The target is Dinitrogenase iron-molybdenum cofactor, with this sequence: MSMKVAIACTLGKVAEHFGYCEKFVIYEIEAGKIKSKEEVKNPGHVPGYLPKFLKEKGVDIVIAGGIGPRAINLLNSFNIKVISRVSGNEKEVIENFLKGELKEMSRSCKE

The starting nanobody, numbered sequentially along its chain, is: EVQLVESGGGLVQAGGSLRLSCVASGITIKNPNMAWYRQPPGNERDWVATIILDFTNYADSVKGRFTVSRDNAKNTLYLQMNSLEPEDTATYYCWDYKYDIWGQGTLVTVSS

Backbone model:
């Protein structure tokens, strides 16, 4: 019925590394709209644990800046979709996701 | 001035299929957050399905029977409805999250 989207966050921004984020901001999306928001401290740095932790929270989609291939494989095995190479303010990111305007950062672009 | 126009409704026998269309105009949206809702006679508008980017989600009552899809080149959202039941009788509406707008609706009547 609902969809849960977890954003790996540090200091209000999408974390550069999934495993070392400060916390996960978990949005519950019902009928295409935000129903609720939960903030959960990163439970620890144990390899392989975070994908299971997010599965137990009922997460359907994870958004982060960087996620290693082993973590991606575990998340995918739990039917958790991964959107990587995302940056910016987490509130703007979830809104852009909902508007269909979320953009993944390409490799190295000059600014 | 964004507009949504639904079509494809009609009378169909139980077990049959229909495909609804929702044509979006006045926008250049490639991967919008859009949804289908339905309003059964005498009842409130209920959520049916959502598509966000390439992710889809469905109400339990329609999962496995209905499929939402879109054609970005035609700015059109589709709802493929299979194995229709009399309880699927409703006016079906499409909805766009970004502009928070609804179409006029298209009536689907499923006879037993």
């Amino acid at each position: 019925m609902s969809m849960k989207v977890a954003i790996a966050c540090t200091l209000g921004k999408v974390a550069e590394h999934f495993g070392y984020c400060e916390k996960f901001v978990i949005y519950e999306i019902e009928a295409g709209k935000i129903k609720s928001k939960e903030e959960v401290k990163n439970p620890g740095h144990v390899p392989g644990y975070l994908p299971k932790f997010l599965k137990e929270k009922g997460v359907d989609i994870v958004i982060a800046g960087g996620i290693g291939p082993r973590a991606i494989n575990l998340l995918n095995s739990f039917n958790i979709k991964v959107i990587s190479r995302v940056s910016g303010n987490e509130k703007e990111v979830i809104e852009n996701f909902l508007k269909g305007e979320l953009k993944e950062m390409s490799r190295s672009c000059k600014e | 001035e964004v507009q949504l126009v639904e079509s494809g409704g009609g009378l169909v026998q139980a077990g049959g299929s229909l495909r609804l269309s929702c044509v979006a105009s006045g926008i250049t949206i490639k991967n919008p957050n859009m949804a289908w809702y339905r309003q059964p006679p005498g009842n409130e508008r209920d959520w049916v399905a959502t598509i966000i980017l390439d992710f889809t989600n469905y109400a339990d009552s329609v999962k496995g029977r209905f499929t939402v899809s879109r054609d970005n080149a035609k700015n059109t959202l589709y709802l493929q409805m299979n194995s229709l039941e009399p309880e699927d009788t409703a006016t079906y509406y499409c909805w766009d999250y970004k502009y928070d707008i609804w179409g006029q609706g298209t009536l689907v009547t499923v006879s037993s």

Every structure and binding outcome here comes from computation, and none has been measured.

The first trial is I52L, predicted to give a better binder. In CDR2, the binder's I52 packs against F97 on a target helix. Leucine keeps that contact and also reaches target M3, while binder N33 loses its packing on target L98. Moving the branch one carbon outward probably fits this hydrophobic patch better. L52 enters the baseline, the best design so far.

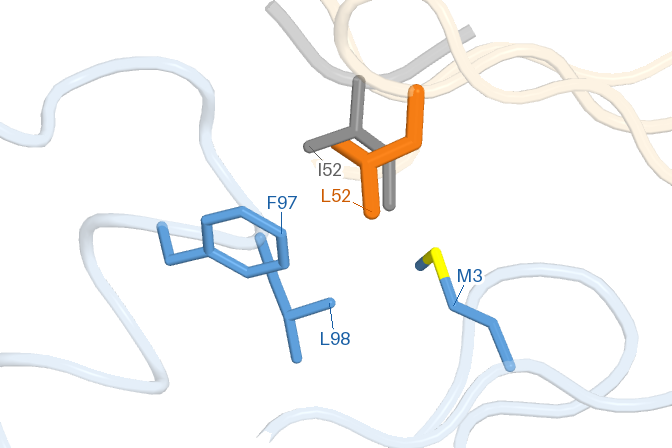
I52L with target M3, F97 and L98, showing the old side chain in gray, the new one in orange and the target in blue. Dashes in these pictures mark polar contacts in a single prediction; the text goes by what most predictions agree on, which may be fewer bonds.

Modelled binding under F55L is preserved. The binder's F55, also in CDR2, lies against target M3, D60, I61 and K81. Leucine gives up K81, while binder N57 gains packing on target S2 and M3 and a hydrogen bond to the S2 backbone. The changes may offset each other, and the baseline keeps F55.

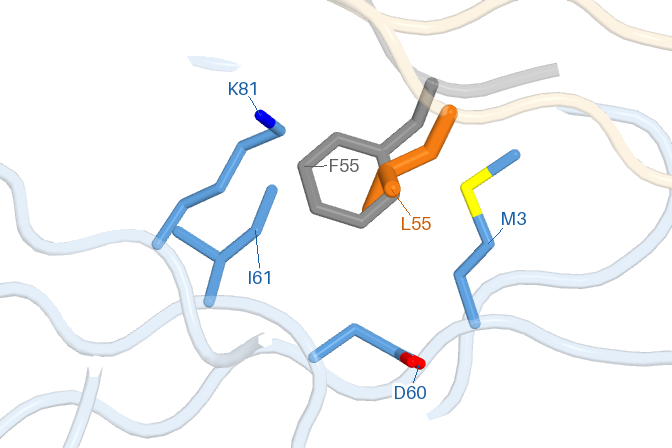
F55L with target M3, D60, I61 and K81.

In the Y97H variant, the binder's predicted hold on the target is far weaker. Y97, in CDR3, packs against target K33, L98 and K99 and hydrogen-bonds to E95. With histidine, no reliable complex emerges. Its smaller ring probably cannot cover that surface and still reach E95.

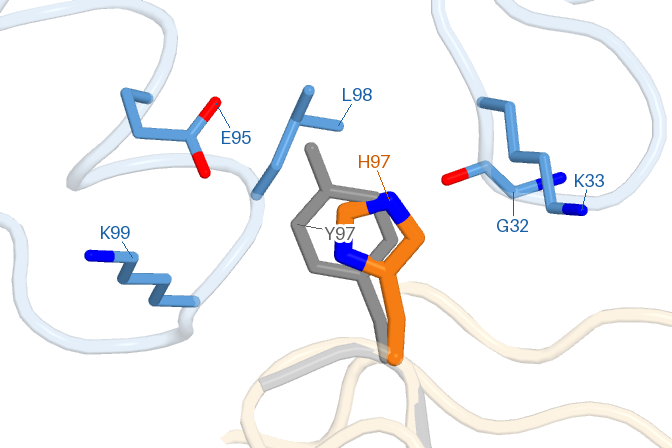
Y97H, overlaid on the earlier design's pose, with target G32, K33, E95, L98 and K99.

With N57R, computed binding rises. The binder's N57, in CDR2, only grazes the target's first three residues. Arginine packs on target M1, hydrogen-bonds to the S2 backbone and forms a salt bridge with D60. These contacts appear to outweigh the loss of a salt bridge between binder D54 and target K81, and R57 joins the baseline.

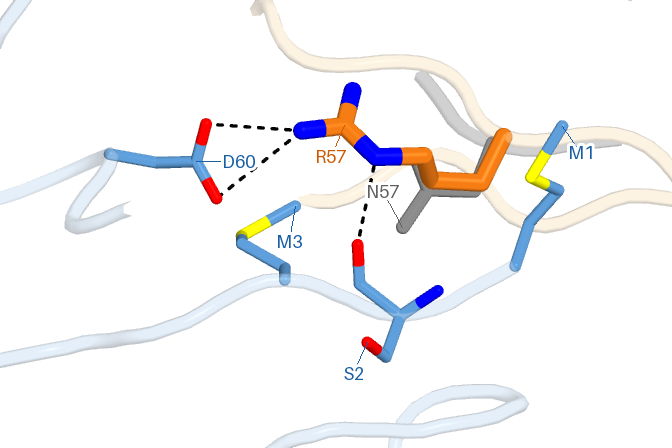
N57R with target M1, S2, M3 and D60.

Next is Y97R, and predicted affinity worsens sharply. The binder's tyrosine now packs against target G32, K33, E95, L98 and K99, still hydrogen-bonded to E95, whereas the arginine variant has no dependable pose. Arginine could in principle pair with E95, but it lacks the aromatic ring and would bring positive charge between two target lysines.

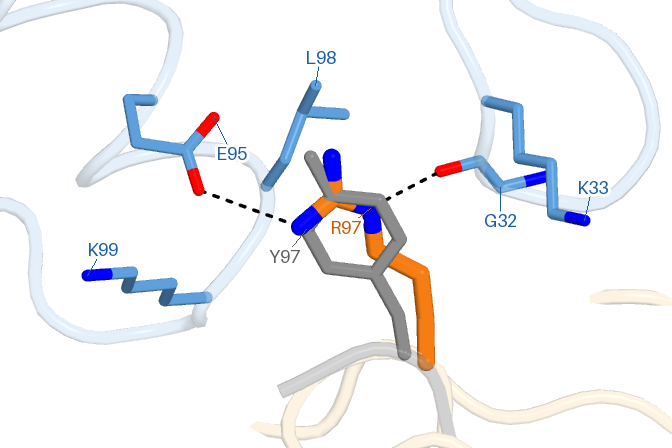
Y97R with target G32, K33, E95, L98 and K99.

The L52W mutation hurts modelled binding badly. The binder's leucine fits against target M3 and F97, and with tryptophan the complex cannot be placed with confidence. The indole is probably too bulky for the space.

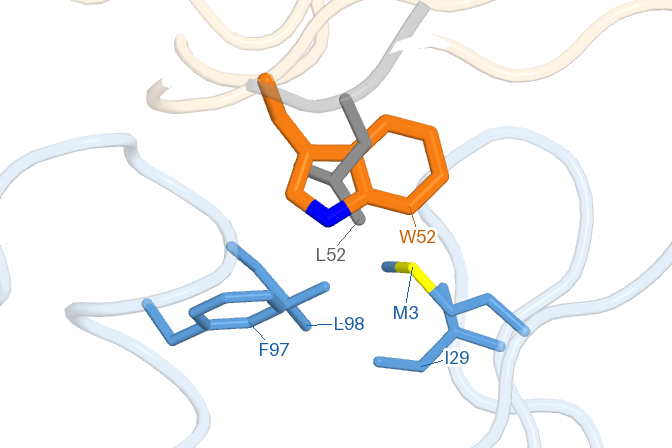
L52W with target M3, I29, F97 and L98.

R57K gives a far worse binder in the prediction. Lysine packs on target S2 and M3 but loses arginine's M1 packing, S2 backbone hydrogen bond and D60 salt bridge. Binder N31 also stops packing on target G100. Positive charge alone is evidently not enough, perhaps because a single amine cannot bridge partners as the broad guanidinium group does.

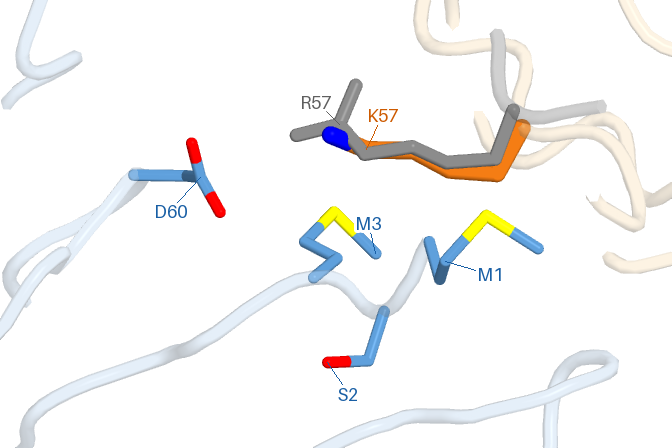
R57K with target M1, S2, M3 and D60.

Predicted binding under L52A is severely impaired, and no convincing pose remains. A methyl group is probably too short to replace leucine against target M3 and F97. Together with the tryptophan result, this suggests that binder position 52 needs a medium-sized hydrophobic side chain.

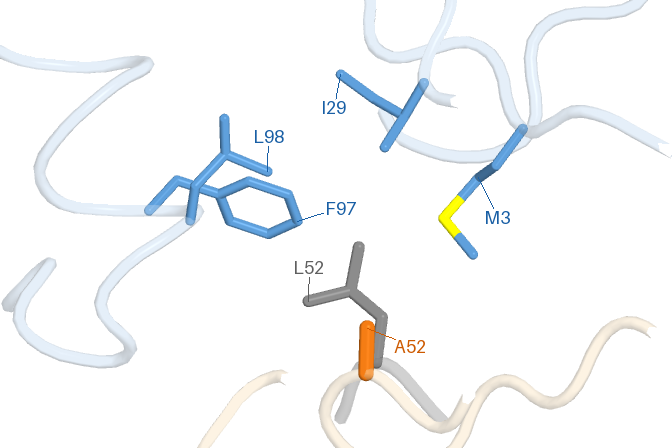
L52A, overlaid on the earlier design's pose, with target M3, I29, F97 and L98.

In the N31R variant, the modelled grip on the target is much weaker. The binder's N31, in CDR1, rests against target G100 and hydrogen-bonds to its backbone. Arginine leaves the binding mode uncertain, so I would infer that this close approach to a target loop suits a short polar side chain.

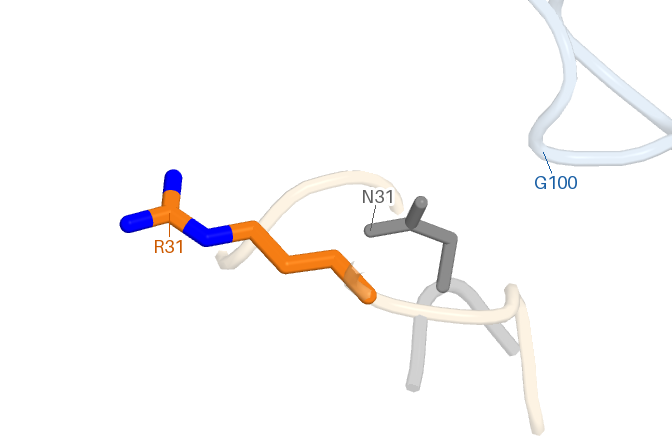
N31R with target G100.

With R57E, computed binding holds steady. Glutamate loses the bonds to target S2 and D60 and sits near the like-charged E30, but it still packs on M1 and hydrogen-bonds to the A31 backbone. Binder D54 also regains its salt bridge with target K81. Arginine and glutamate share M1 packing and a backbone hydrogen bond, both missing with lysine, so these may matter more than charge. The baseline keeps R57.

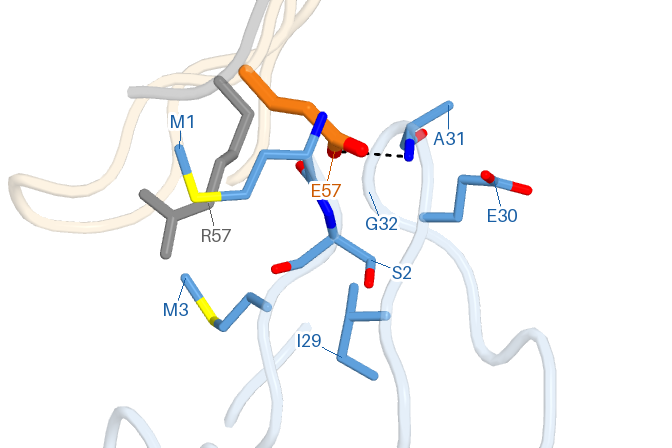
R57E with target M1, S2, M3, I29, E30, A31 and G32.

For Y97N, predicted affinity falls steeply, with no trustworthy pose. Asparagine can hydrogen-bond, but it is probably too short to reach target E95 or span the surface from K33 to L98 and K99. All three replacements suggest that the binder needs tyrosine's broad ring and distal hydroxyl here, though they do not separate the two.

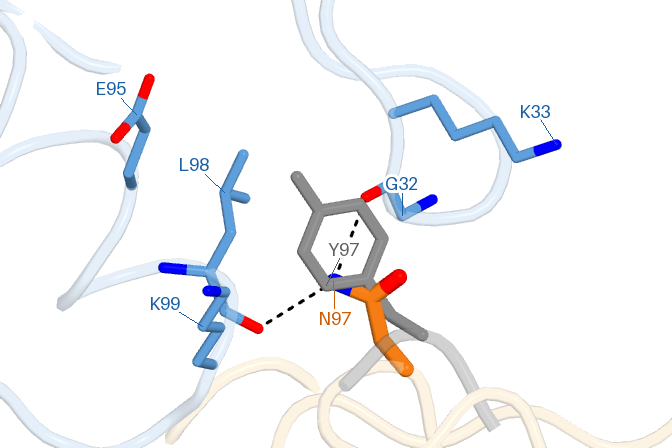
Y97N with target G32, K33, E95, L98 and K99.

The F55Y mutation hurts modelled binding. Tyrosine keeps phenylalanine's packing on target M3, I61 and K81 and adds hydrogen bonds to the backbone of D60, N79 and K81. Binder D54 regains its salt bridge with target K81, while binder N31 loses its packing on target G100. The contacts do not readily explain the decline, though burying a hydroxyl may cost more than its bonds repay. F55 stays.

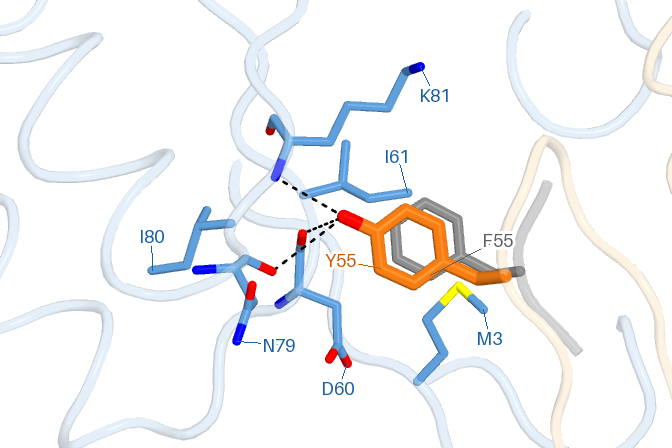
F55Y with target M3, D60, I61, N79, I80 and K81.

R57A is predicted to make a worse binder. Alanine only brushes target M1 and cannot bond to S2 or D60 as arginine does, and binder N33 loses its packing on target G32. This fits a need for M1 packing and a backbone hydrogen bond, although it leaves unexplained why lysine fares worse still.

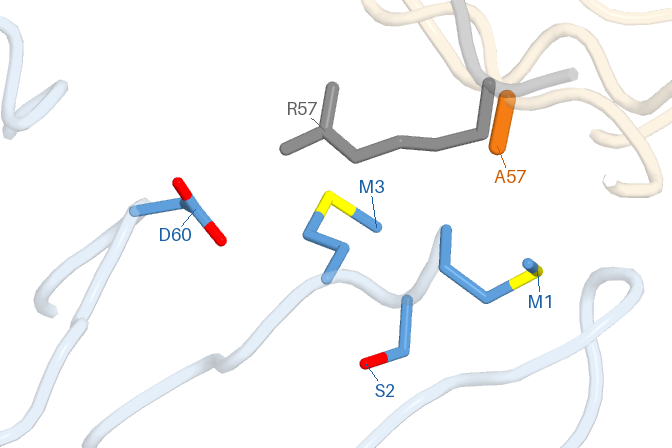
R57A with target M1, S2, M3 and D60.

Computed binding under T50N is improved. The binder's T50, in CDR2, makes only glancing contact with A31 and G32 in a target loop, whereas asparagine packs against A31. No new hydrogen bond appears, so the benefit probably comes from a closer fit by the slightly longer side chain. N50 is carried into the baseline.

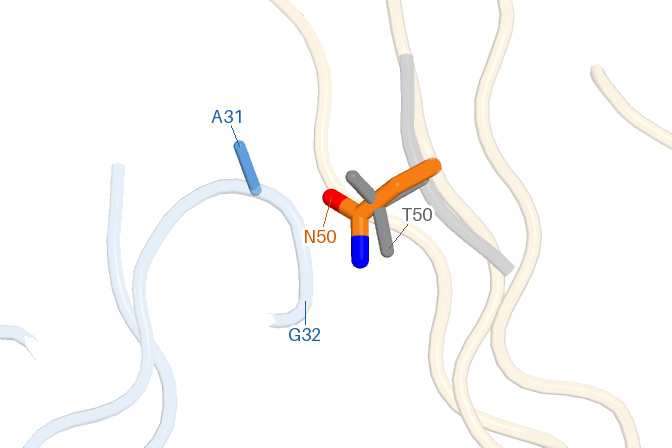
T50N with target A31 and G32.

In the N33S variant, the predicted hold on the target is far weaker. The binder's N33, in CDR1, packs on target G32 and hydrogen-bonds to the backbone of both G32 and L98, linking a loop and a helix. Serine yields no reliable pose, presumably because its short hydroxyl arm cannot span both.

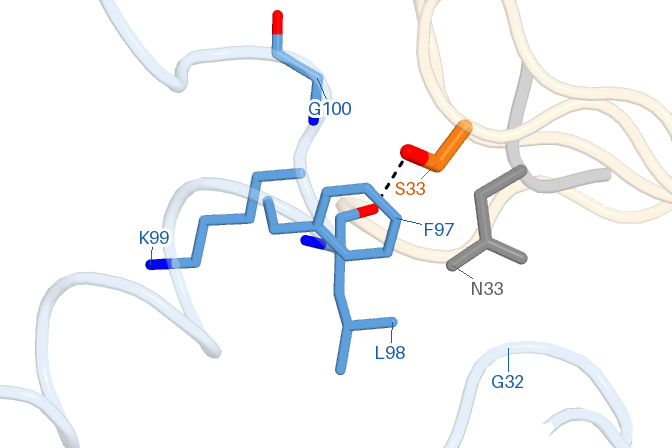
N33S with target G32, F97, L98, K99 and G100.

With N33A, modelled binding drops steeply, and the complex again has no settled arrangement. Alanine has no side-chain group to bond with target G32 or L98, which supports the idea that the binder's amide is an anchor.

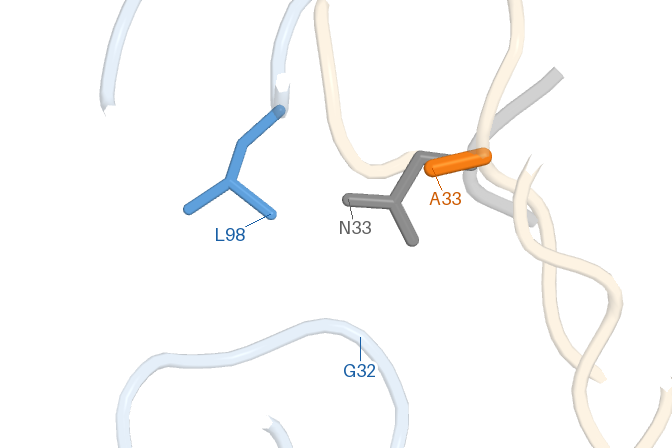
N33A, overlaid on the earlier design's pose, with target G32 and L98.

F55L is tried on the baseline that now carries R57 and N50, and predicted affinity improves. As before, leucine keeps target M3, D60 and I61 and gives up K81. This time binder L52 gains packing on target L98, binder R57 gains target M3, and binder D54 recovers its salt bridge with target K81. The smaller side chain may let its neighbors settle closer. Since the same mutation was neutral earlier, its value seems to depend on R57, N50 or both. L55 joins the baseline.

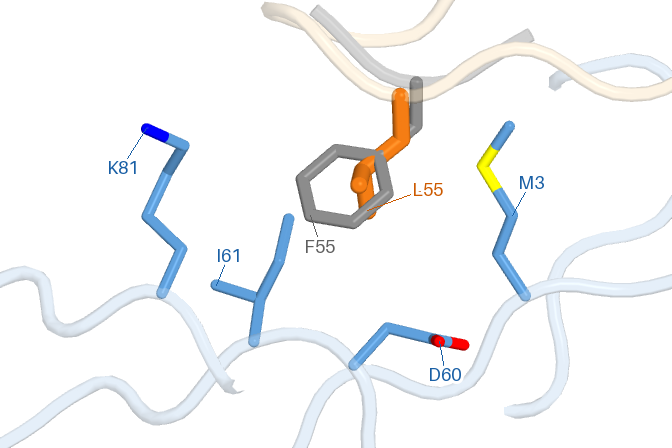
F55L with target M3, D60, I61 and K81.

Repeated on this baseline, N33S greatly hurts computed binding. The binder's asparagine still bridges the backbone of target G32 and L98, and serine again gives no credible pose. The added CDR2 contacts apparently cannot make up for that link.

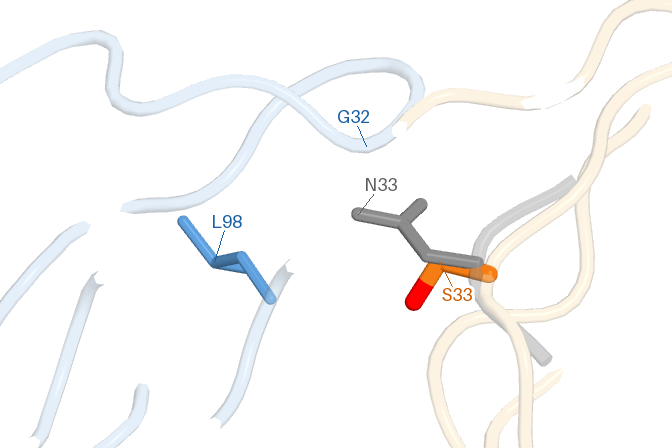
N33S, overlaid on the earlier design's pose, with target G32 and L98.

P32G gives a far worse binder in the prediction. The binder's P32, in CDR1, has no persistent target contact, and glycine only skims target G100. Yet binder L52 loses its packing on target L98, and binder Y97 loses target K33. Proline probably works indirectly, stiffening the loop that presents N31 and N33, and it stays.

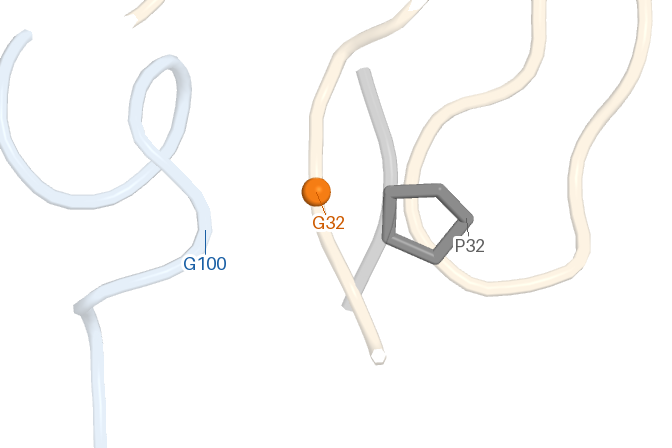
P32G with target G100.

The best design overall carries T50N, I52L, F55L and N57R, all in CDR2. It is predicted to bind far better than the starting nanobody, with a confidently modelled interface.

Its sequence is: EVQLVESGGGLVQAGGSLRLSCVASGITIKNPNMAWYRQPPGNERDWVANILLDLTRYADSVKGRFTVSRDNAKNTLYLQMNSLEPEDTATYYCWDYKYDIWGQGTLVTVSS

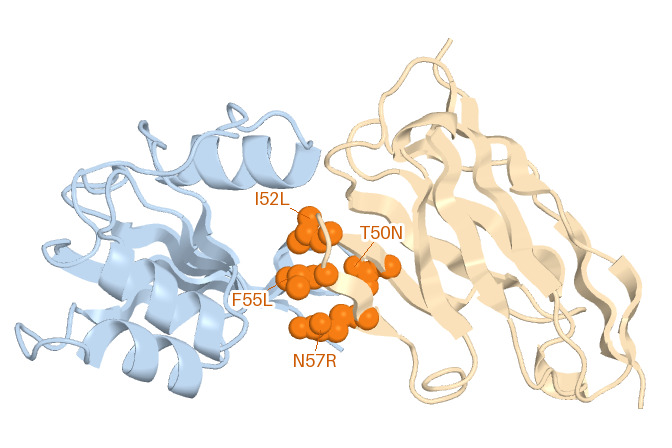
The final complex, with the target in pale blue, the binder in pale orange and the side chains that differ from the start as orange spheres.

The predictions favor keeping the binder's Y97, which covers target G32, K33, L98 and K99 and bonds to E95, and its N33, which ties the backbone of target G32 to that of L98. CDR1 also seems to need the short polar N31 against target G100 and the rigid P32. Every replacement tried at these four positions is heavily penalized.

In CDR2, they favor leucine at 52 and 55 against the target's hydrophobic M3, I61, F97 and L98, and asparagine at 50 against target A31. Binder position 57 appears to want a side chain that packs on target M1 and hydrogen-bonds to nearby backbone. Arginine does this and pairs with target D60, while glutamate does about as well in the one background tested.

The binder's W47 on target A31, L53 on target K81 and F97, and W95 on target K33 complete the modelled interface, along with salt bridges from binder D54 to target K81 and binder K98 to target E101, though none of these was mutated. The predictions argue against much larger or smaller side chains at binder position 52, tyrosine at 55, and lysine or alanine at 57. They also suggest that matching a charge or adding hydrogen bonds is no substitute for a side chain that fits.